Engineer: The target is ribosomal silencing factor RsfS from Blochmannia: MQSDVLKEFIVNVIYNIQGQDIACFDISGKTNITDIMIICTGMSRRHVISISQEILRKSRSLGLQPYGAEGMSIGEWVLVDLGDLVIHVMQKEIRKLYELEKLWN

The starting nanobody, numbered sequentially along its chain, is: QVQLVESGGGLVQPGGSLRLSCAASGFTFSGYAMIWVRQAPGKGPEWIAYIIGGFSKIRDDSTKGRFTISRDNAKNTLYLQMTSLKPEDTALYYCARGDWLTLKIDYRGPGTQVTVSS

Co-folded model of the target and the binder:
Amino acid sequence: MQSDVLKEFIVNVIYNIQGQDIACFDISGKTNITDIMIICTGMSRRHVISISQEILRKSRSLGLQPYGAEGMSIGEWVLVDLGDLVIHVMQKEIRKLYELEKLWN
Amino acid sequence: QVQLVESGGGLVQPGGSLRLSCAASGFTFSGYAMIWVRQAPGKGPEWIAYIIGGFSKIRDDSTKGRFTISRDNAKNTLYLQMTSLKPEDTALYYCARGDWLTLKIDYRGPGTQVTVSS
């Protein structure tokens, strides 16, 4: 599946489960790790986990084989790796903290 | 100045273990993603694993279950624990830092050689 098509699909999955503040970054040609990074915000630990689980479920229904997810047990920040697409699913406070640290560097 | 210096490579027999270290200095270590990359002779670079914050992912299918990435922010050190080593793991291993959100690499170390042979 083309990365742009996969991106639109995943954005719609996040939107339909009420994920917030979705941002996409096309990084193809800048690294060898992936083509697109997505970041979105969940409203609670349970919501972060639910968004992450839905991404994995819907990706598998397309015939993709996700590399997996990290952070599901805590639910503050989950990283979902689909290969050509990587998604950060973060609680708002955690996302703000890391965005603020970037400003100081 | 940003510096990344790898160590812990060497010659090891098949089935053996090694722990690679990457000492970082000159930047706020905890604010960056850290990546292990390997390059075997005649091959392009291969991303092995990355770690963002406290979360780690092994990207390469052939090393999944055998390699573990970790970091110690208090010591500014990135680690790659390798077990059940195979001859095909022979490569130059280097660490790199990347943006925590996009994983774009902007610095890499010189690498440490791992050679797996009888």
């Amino acid at each position: 599946m083309q990365s742009d098509v996969l991106k639109e699909f995943i954005v719609n999955v996040i939107y339909n489960i009420q994920g917030q503040d979705i941002a996409c970054f096309d990084i193809s040609g800048k690294t060898n790790i992936t083509d697109i990074m997505i970041i979105c915000t969940g409203m609670s630990r349970r919501h972060v986990i639910s968004i992450s689980q839905e991404i994995l479920r819907k990706s598998r229904s397309l015939g993709l084989q996700p590399y997996g997810a990290e952070g599901m047990s805590i639910g503050e920040w989950v990283l979902v790796d689909l290969g050509d697409l990587v998604i950060h699913v973060m609680q708002k406070e955690i996302r703000k903290l890391y965005e603020l640290e970037k400003l100081w560097n | 100045q940003v510096q990344l210096v790898e160590s812990g490579g060497g010659l090891v027999q098949p089935g053996g273990s090694l722990r690679l270290s990457c000492a970082a200095s000159g930047f706020t270590f905890s604010g960056y993603a850290m990546i292990w990359v390997r390059q075997a002779p005649g091959k392009g670079p291969e991303w092995i694993a990355y770690i963002i914050g406290g979360f780690s992912k092994i990207r390469d299918d052939s090393t999944k279950g055998r390699f573990t990435i970790s970091r110690d922010n208090a010591k500014n050190t990135l680690y790659l624990q390798m077990t059940s080593l195979k001859p095909e793991d022979t490569a130059l291993y280097y660490c790199a830092r990347g943006d925590w959100l996009t994983l774009k690499i902007d610095y890499r170390g010189p690498g440490t050689q791992v050679t797996v042979s009888s």

Analyst: Every structure and outcome here is a prediction, with no measurement behind it.

Engineer: Does the binder swap K104->E tighten or loosen the complex?

Analyst: It tightens the modelled complex, and this design becomes the template for further swaps. In CDR3, K104 only grazes the target's loop residues K30 and T31, whereas glutamate rests against K30. Removing a positive charge beside that lysine probably helps.

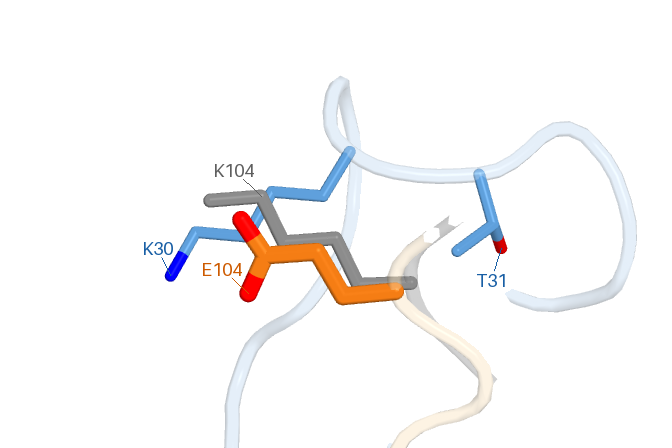
K104->E beside target K30 and T31, with the old side chain gray, the new one orange and target residues blue. In every panel, a dashed line is a polar contact in that particular model; some don't hold up in repeat predictions, and the text doesn't count them.

Engineer: What does G31->L/W100->F/L103->G do to binding?

Analyst: Predicted binding becomes much weaker. In the template, CDR1's G31 brushes target E101. In CDR3, W100 lies against target I39, W77, H88, M90, Y98 and E99, and L103 against I33 and M37. Shrinking both may cost hydrophobic contact, but the variant has no reliable pose, and no swap is isolated.

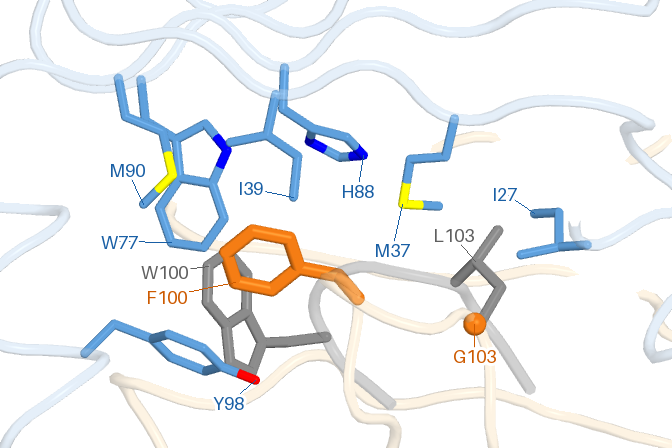
W100->F and L103->G among target I27, M37, I39, W77, M90 and Y98.

Engineer: Before I order G53->N/I58->Y/E104->Q, does it help or hurt?

Analyst: It helps greatly in the prediction and becomes the template. In CDR2, G53 skims target Y98, while N53 sits against W77. Position 58 has no steady contact either way, and Q104 lets go of target K30. Binder Y50 gains target M37 and a hydrogen bond to D35, F55 trades W77 for D81, and R59 loses its bonds to I33 and D81. No single swap can take the credit.

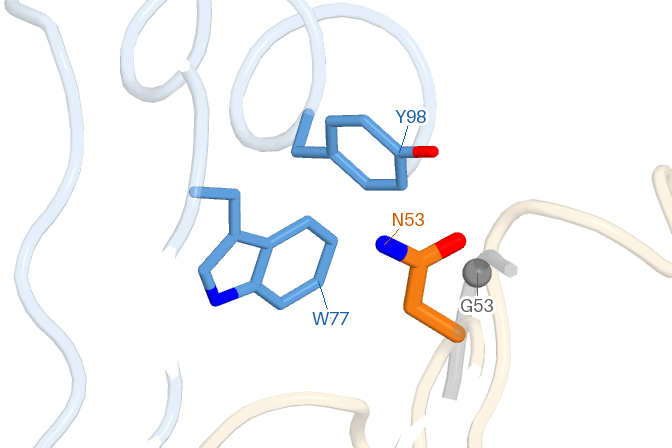
G53->N with target W77 and Y98.

Engineer: Summarise the consequence of S30->W/F55->I/K57->Y.

Analyst: Sharply reduced predicted binding, with no dependable pose. CDR1's S30 hardly reaches target Y98. In CDR2, F55 covers target E70, L79, D81 and V86, while K57 forms salt bridges with D35 and D81 and a hydrogen bond to the G83 backbone. Losing a positive charge beside those acids is one plausible cost.

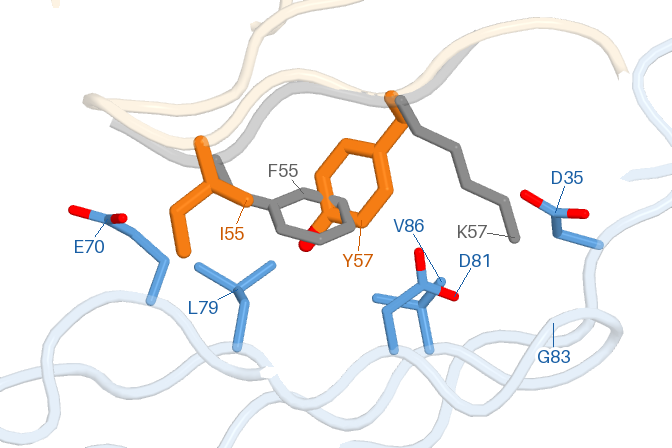
K57->Y and F55->I laid onto the template's pose, near target D35, E70, L79 and D81.

Engineer: Say we introduce F55->M alone. Gain, loss, or no real change?

Analyst: A large computed loss. Methionine keeps target E70 and L79 but exchanges D81 and V86 for W77 and V78. Binder Y50 also loses target D35 and M37, and binder I52 loses L79. A flexible chain may brace CDR2 against these strands less well than a flat, nonpolar ring.

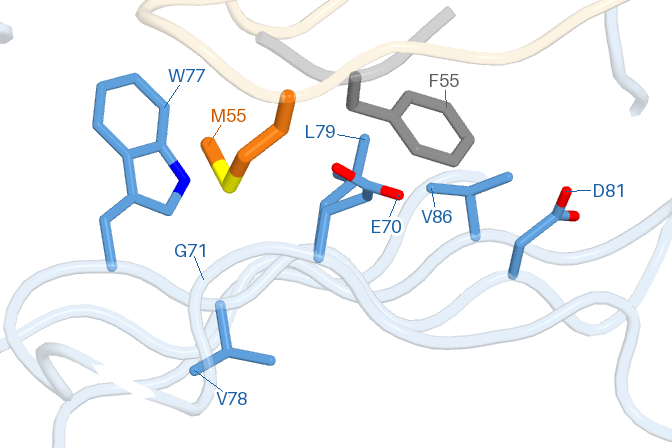
F55->M with target E70, W77, V78, L79, D81 and V86.

Engineer: How does K57->R/W100->F/L103->G rank against the template?

Analyst: Far below it, with no trustworthy pose predicted. Arginine retains the charge that K57 offers target D35 and D81. However, the binder again gives up bulk at W100, against target I39, W77, M90 and Y98, and at L103, against I27, I33 and M37. That recurring pair is the likelier cause.

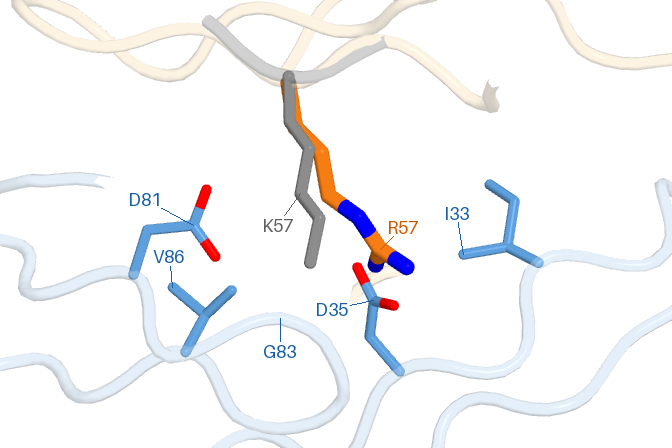
K57->R laid onto the template's pose, near target D35, D81 and G83.

Engineer: Does I52->W/L101->T/L103->I tighten or loosen the complex?

Analyst: It loosens the modelled complex greatly, leaving the pose uncertain. CDR2's I52 normally meets target W77, L79 and H88, CDR3's L101 meets F25, I39 and H88, and L103 meets I27, I33 and M37. Tryptophan may crowd its site, threonine adds polarity and isoleucine moves a branch, but their effects cannot be separated.

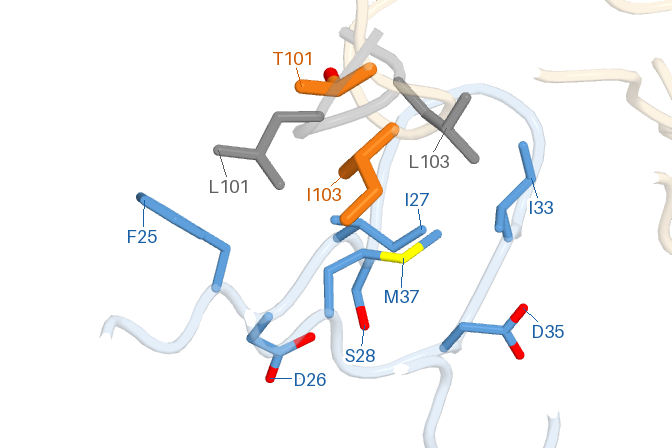
L103->I and L101->T laid onto the template's pose, near target F25, I27, I33 and M37.

Engineer: What consequence does L103->G have by itself?

Analyst: Predicted binding becomes much weaker, and no clear pose emerges. Glycine has no side chain to cover target I27, I33 and M37, and it may also make CDR3 floppier. This swap could suffice to explain the earlier losses that include it, so the cost of W100->F remains unknown.

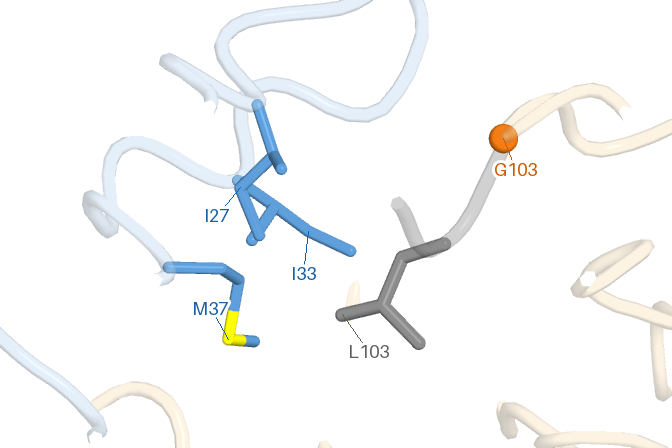
L103->G laid onto the template's pose, beside target I27, I33 and M37.

Engineer: Before G26->E goes on the order sheet, does it help or hurt?

Analyst: It is essentially neutral in the prediction, so the template keeps glycine. Neither residue makes lasting contact with the target from this CDR1 position, which probably explains why the added charge matters little.

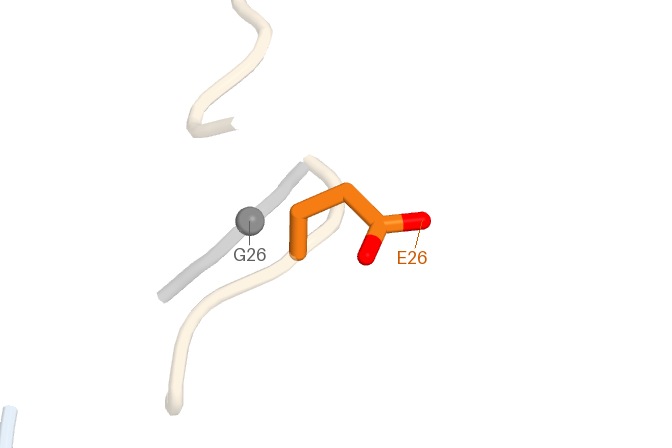
G26->E, with no target residue close enough to draw.

Engineer: Sum up Y50->W/K57->R/R59->L for me.

Analyst: Greatly reduced predicted binding. Within CDR2, W50 keeps target M37 and reaches V86, but loses I33 and tyrosine's hydrogen bond to D35. R57 holds target D81 and G83 and bonds to T34, yet drops the D35 salt bridge. L59 touches target I33 where R59 has no stable partner, and binder L103 loses I27. The new contacts apparently fail to repay the old ones.

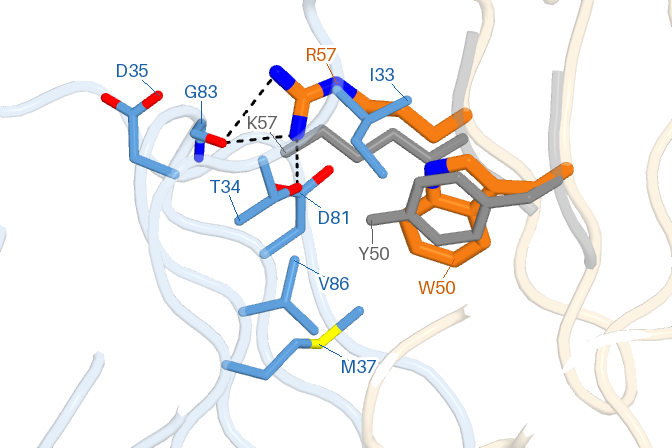
K57->R and Y50->W with target I33, T34, D35, M37 and D81.

Engineer: Suppose we build in D99->Y/W100->F/T102->S. Gain, loss, or no change?

Analyst: A large predicted loss, without a settled pose. These CDR3 swaps remove D99's salt bridge to target K102, shrink the ring facing target I39, W77, M90 and Y98, and take a methyl group from T102, which leans on target F25. Any of them could contribute.

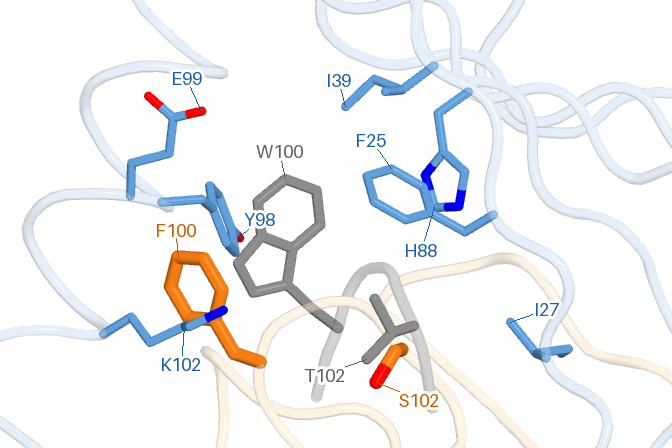
W100->F and T102->S laid onto the template's pose, near target F25, I39 and Y98.

Engineer: Where does G31->I rank against the template?

Analyst: Far above it in predicted binding, so it becomes the template. Glycine only grazes target Y98, while isoleucine settles against Y98 and E101, probably adding useful nonpolar contact between CDR1 and that helix. Binder Y50 also shifts its hydrogen bond from target D35 to T34, and K57 leaves D35 and meets I33, so D35 appears dispensable.

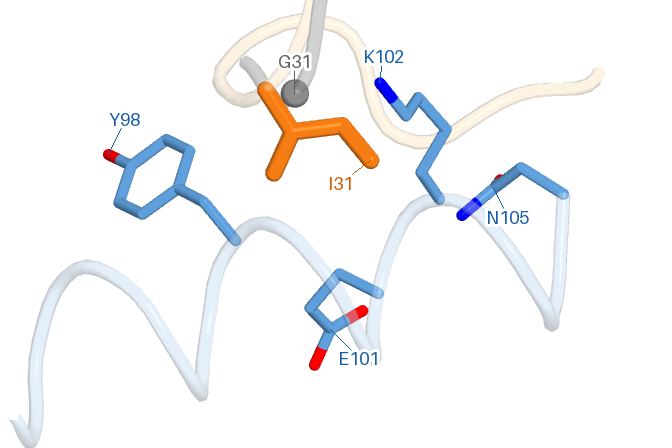
G31->I with target Y98, E101, K102 and N105.

Engineer: Is the complex tighter or looser with W100->F/L103->G/Q104->E?

Analyst: Much looser in the model, with no reliable placement. In this template, W100 contacts target I39, W77, M90 and Y98, L103 contacts I27 and M37, and Q104 contacts K30. Since L103->G is damaging alone in the previous template, it is the leading suspect.

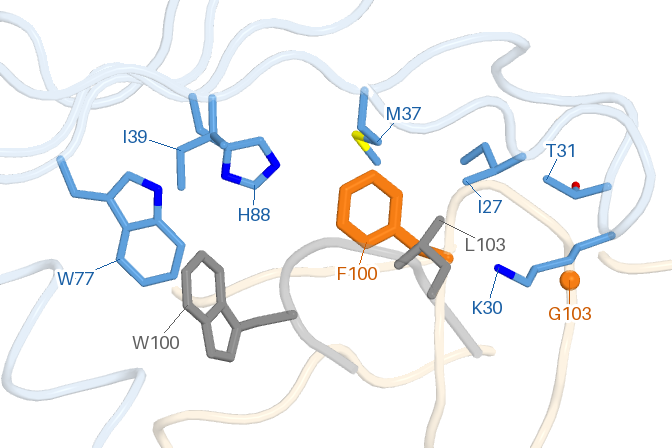
W100->F and L103->G laid onto the template's pose, near target I27, M37, I39 and W77.

Engineer: What happens to binding with I31->N/I52->T/D99->Y?

Analyst: It becomes much weaker in the prediction, and the binder sits differently. N31 loses target Y98 and E101. T52 leaves target W77, L79 and H88 to hydrogen-bond with E70. Y99 trades the salt bridge to target K102 for contact with the target's Y98 and L103. Some of these differences may reflect the whole binder moving.

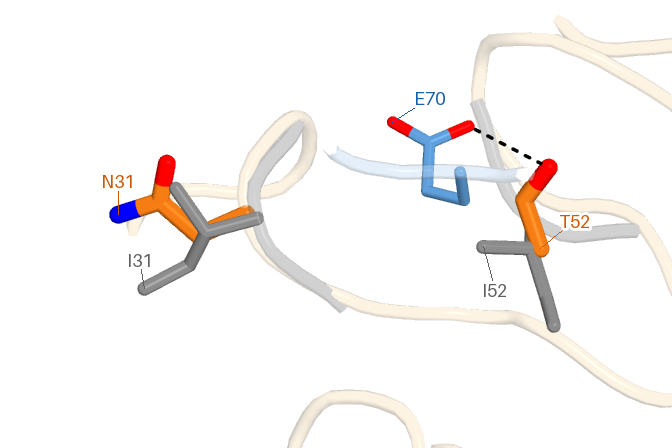
I52->T and I31->N with target E70, the old binder laid onto the new pose.

Engineer: Before I order Y50->N, does it help or hurt?

Analyst: Predicted binding suffers badly. Tyrosine lies along target I33, T34 and M37 and hydrogen-bonds to T34, whereas asparagine scarcely reaches I33. It can form hydrogen bonds too, but seems too short to make this one or to replace the ring's surface.

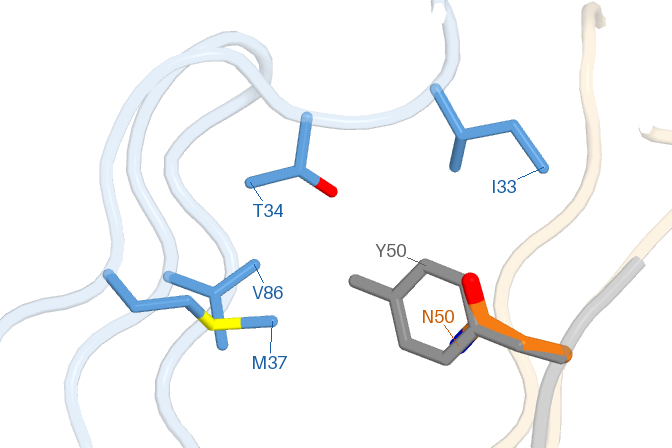
Y50->N with target I33, T34, M37 and V86.

Engineer: Summarise the effect of F55->H.

Analyst: Strongly reduced computed binding. Histidine keeps target E70, L79 and D81 and adds a hydrogen bond to D81, but loses V86. Binder Y50 and K57 turn back toward target D35, and framework V37 meets target T31. Methionine also loses V86, suggesting that phenylalanine's nonpolar reach matters more than an extra polar bond.

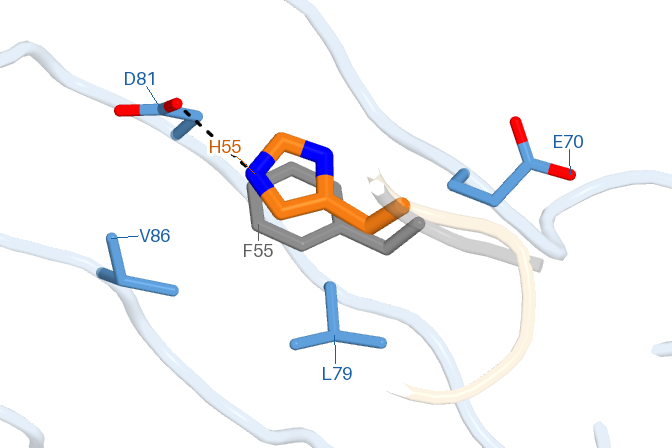
F55->H with target E70, L79, D81 and V86.

Engineer: Say we make L101->Y. Gain, loss, or no real change?

Analyst: A large modelled loss. Tyrosine retains target F25 and I39 but loses H88, which binder W100 picks up. Binder T102 also loses its backbone hydrogen bond to target K30. The larger ring may push this stretch of CDR3 out of place.

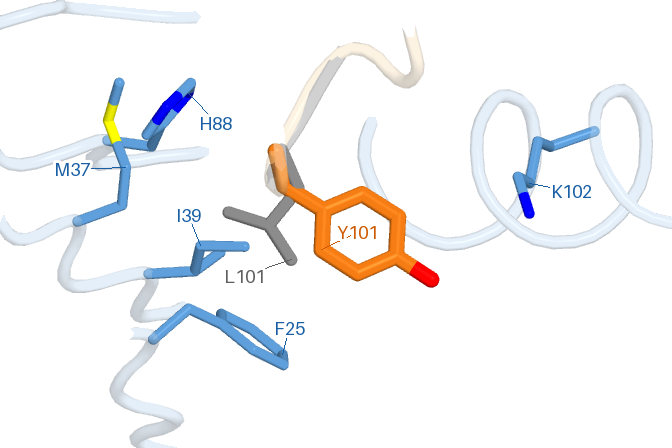
L101->Y with target F25, I39 and H88.

Engineer: How should I52->V be ranked against the template?

Analyst: Far below it in the prediction. Valine keeps target W77 but no longer reaches L79 or H88. Binder Y50 loses target T34 and framework W47 loses T31, although binder L103 gains I33. Even one carbon less seems to change how the interface seats.

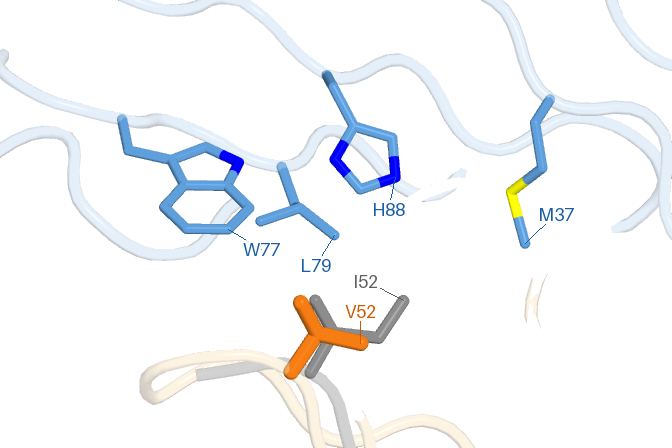
I52->V with target W77, L79 and H88.

Engineer: Does D99->P tighten or loosen the complex?

Analyst: It loosens the modelled complex greatly, and no pose is convincing. Proline cannot make aspartate's salt bridge to target K102, and its ring restricts the CDR3 backbone. Either effect could be responsible.

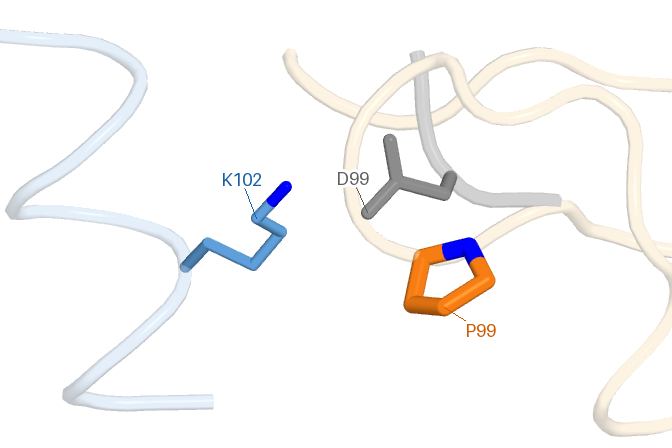
D99->P laid onto the template's pose, beside target K102.

Engineer: Which design comes out best overall?

Analyst: The one carrying G31->I/G53->N/I58->Y/K104->Q relative to the start. It is predicted to bind far better than the start, with a confidently modelled interface: QVQLVESGGGLVQPGGSLRLSCAASGFTFSIYAMIWVRQAPGKGPEWIAYIINGFSKYRDDSTKGRFTISRDNAKNTLYLQMTSLKPEDTALYYCARGDWLTLQIDYRGPGTQVTVSS

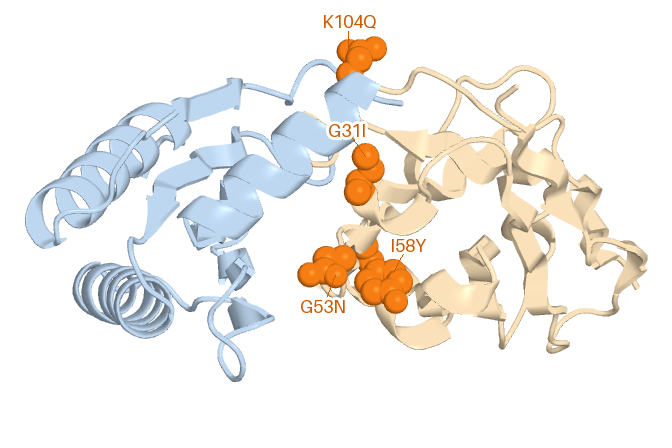
The final complex, target pale blue and binder pale orange, with side chains that differ from the start as orange spheres.

Engineer: So what does this target want from a binder?

Analyst: The predictions favor closely fitted hydrophobic side chains over the target's strands and neighboring loops. Single swaps support binder I52 against target W77, L79 and H88, F55 against L79 and V86, L101 against F25, I39 and H88, and L103 against I27 and M37. Binder W100 sits in the same region, though it is never changed alone.

Around that core, they favor binder I31 on the target's helix, Y50 with its ring and hydrogen bond at the loop around target T34, and complementary charges: binder D99 with target K102 and, less directly supported, binder K57 with target D81. Binder N53, Y58 and Q104 are favored as a group, and glutamate outranks lysine at 104.

They argue against shortening the binder's I52, Y50 or L103, enlarging L101 to tyrosine, replacing F55 with methionine or histidine, and putting proline at 99.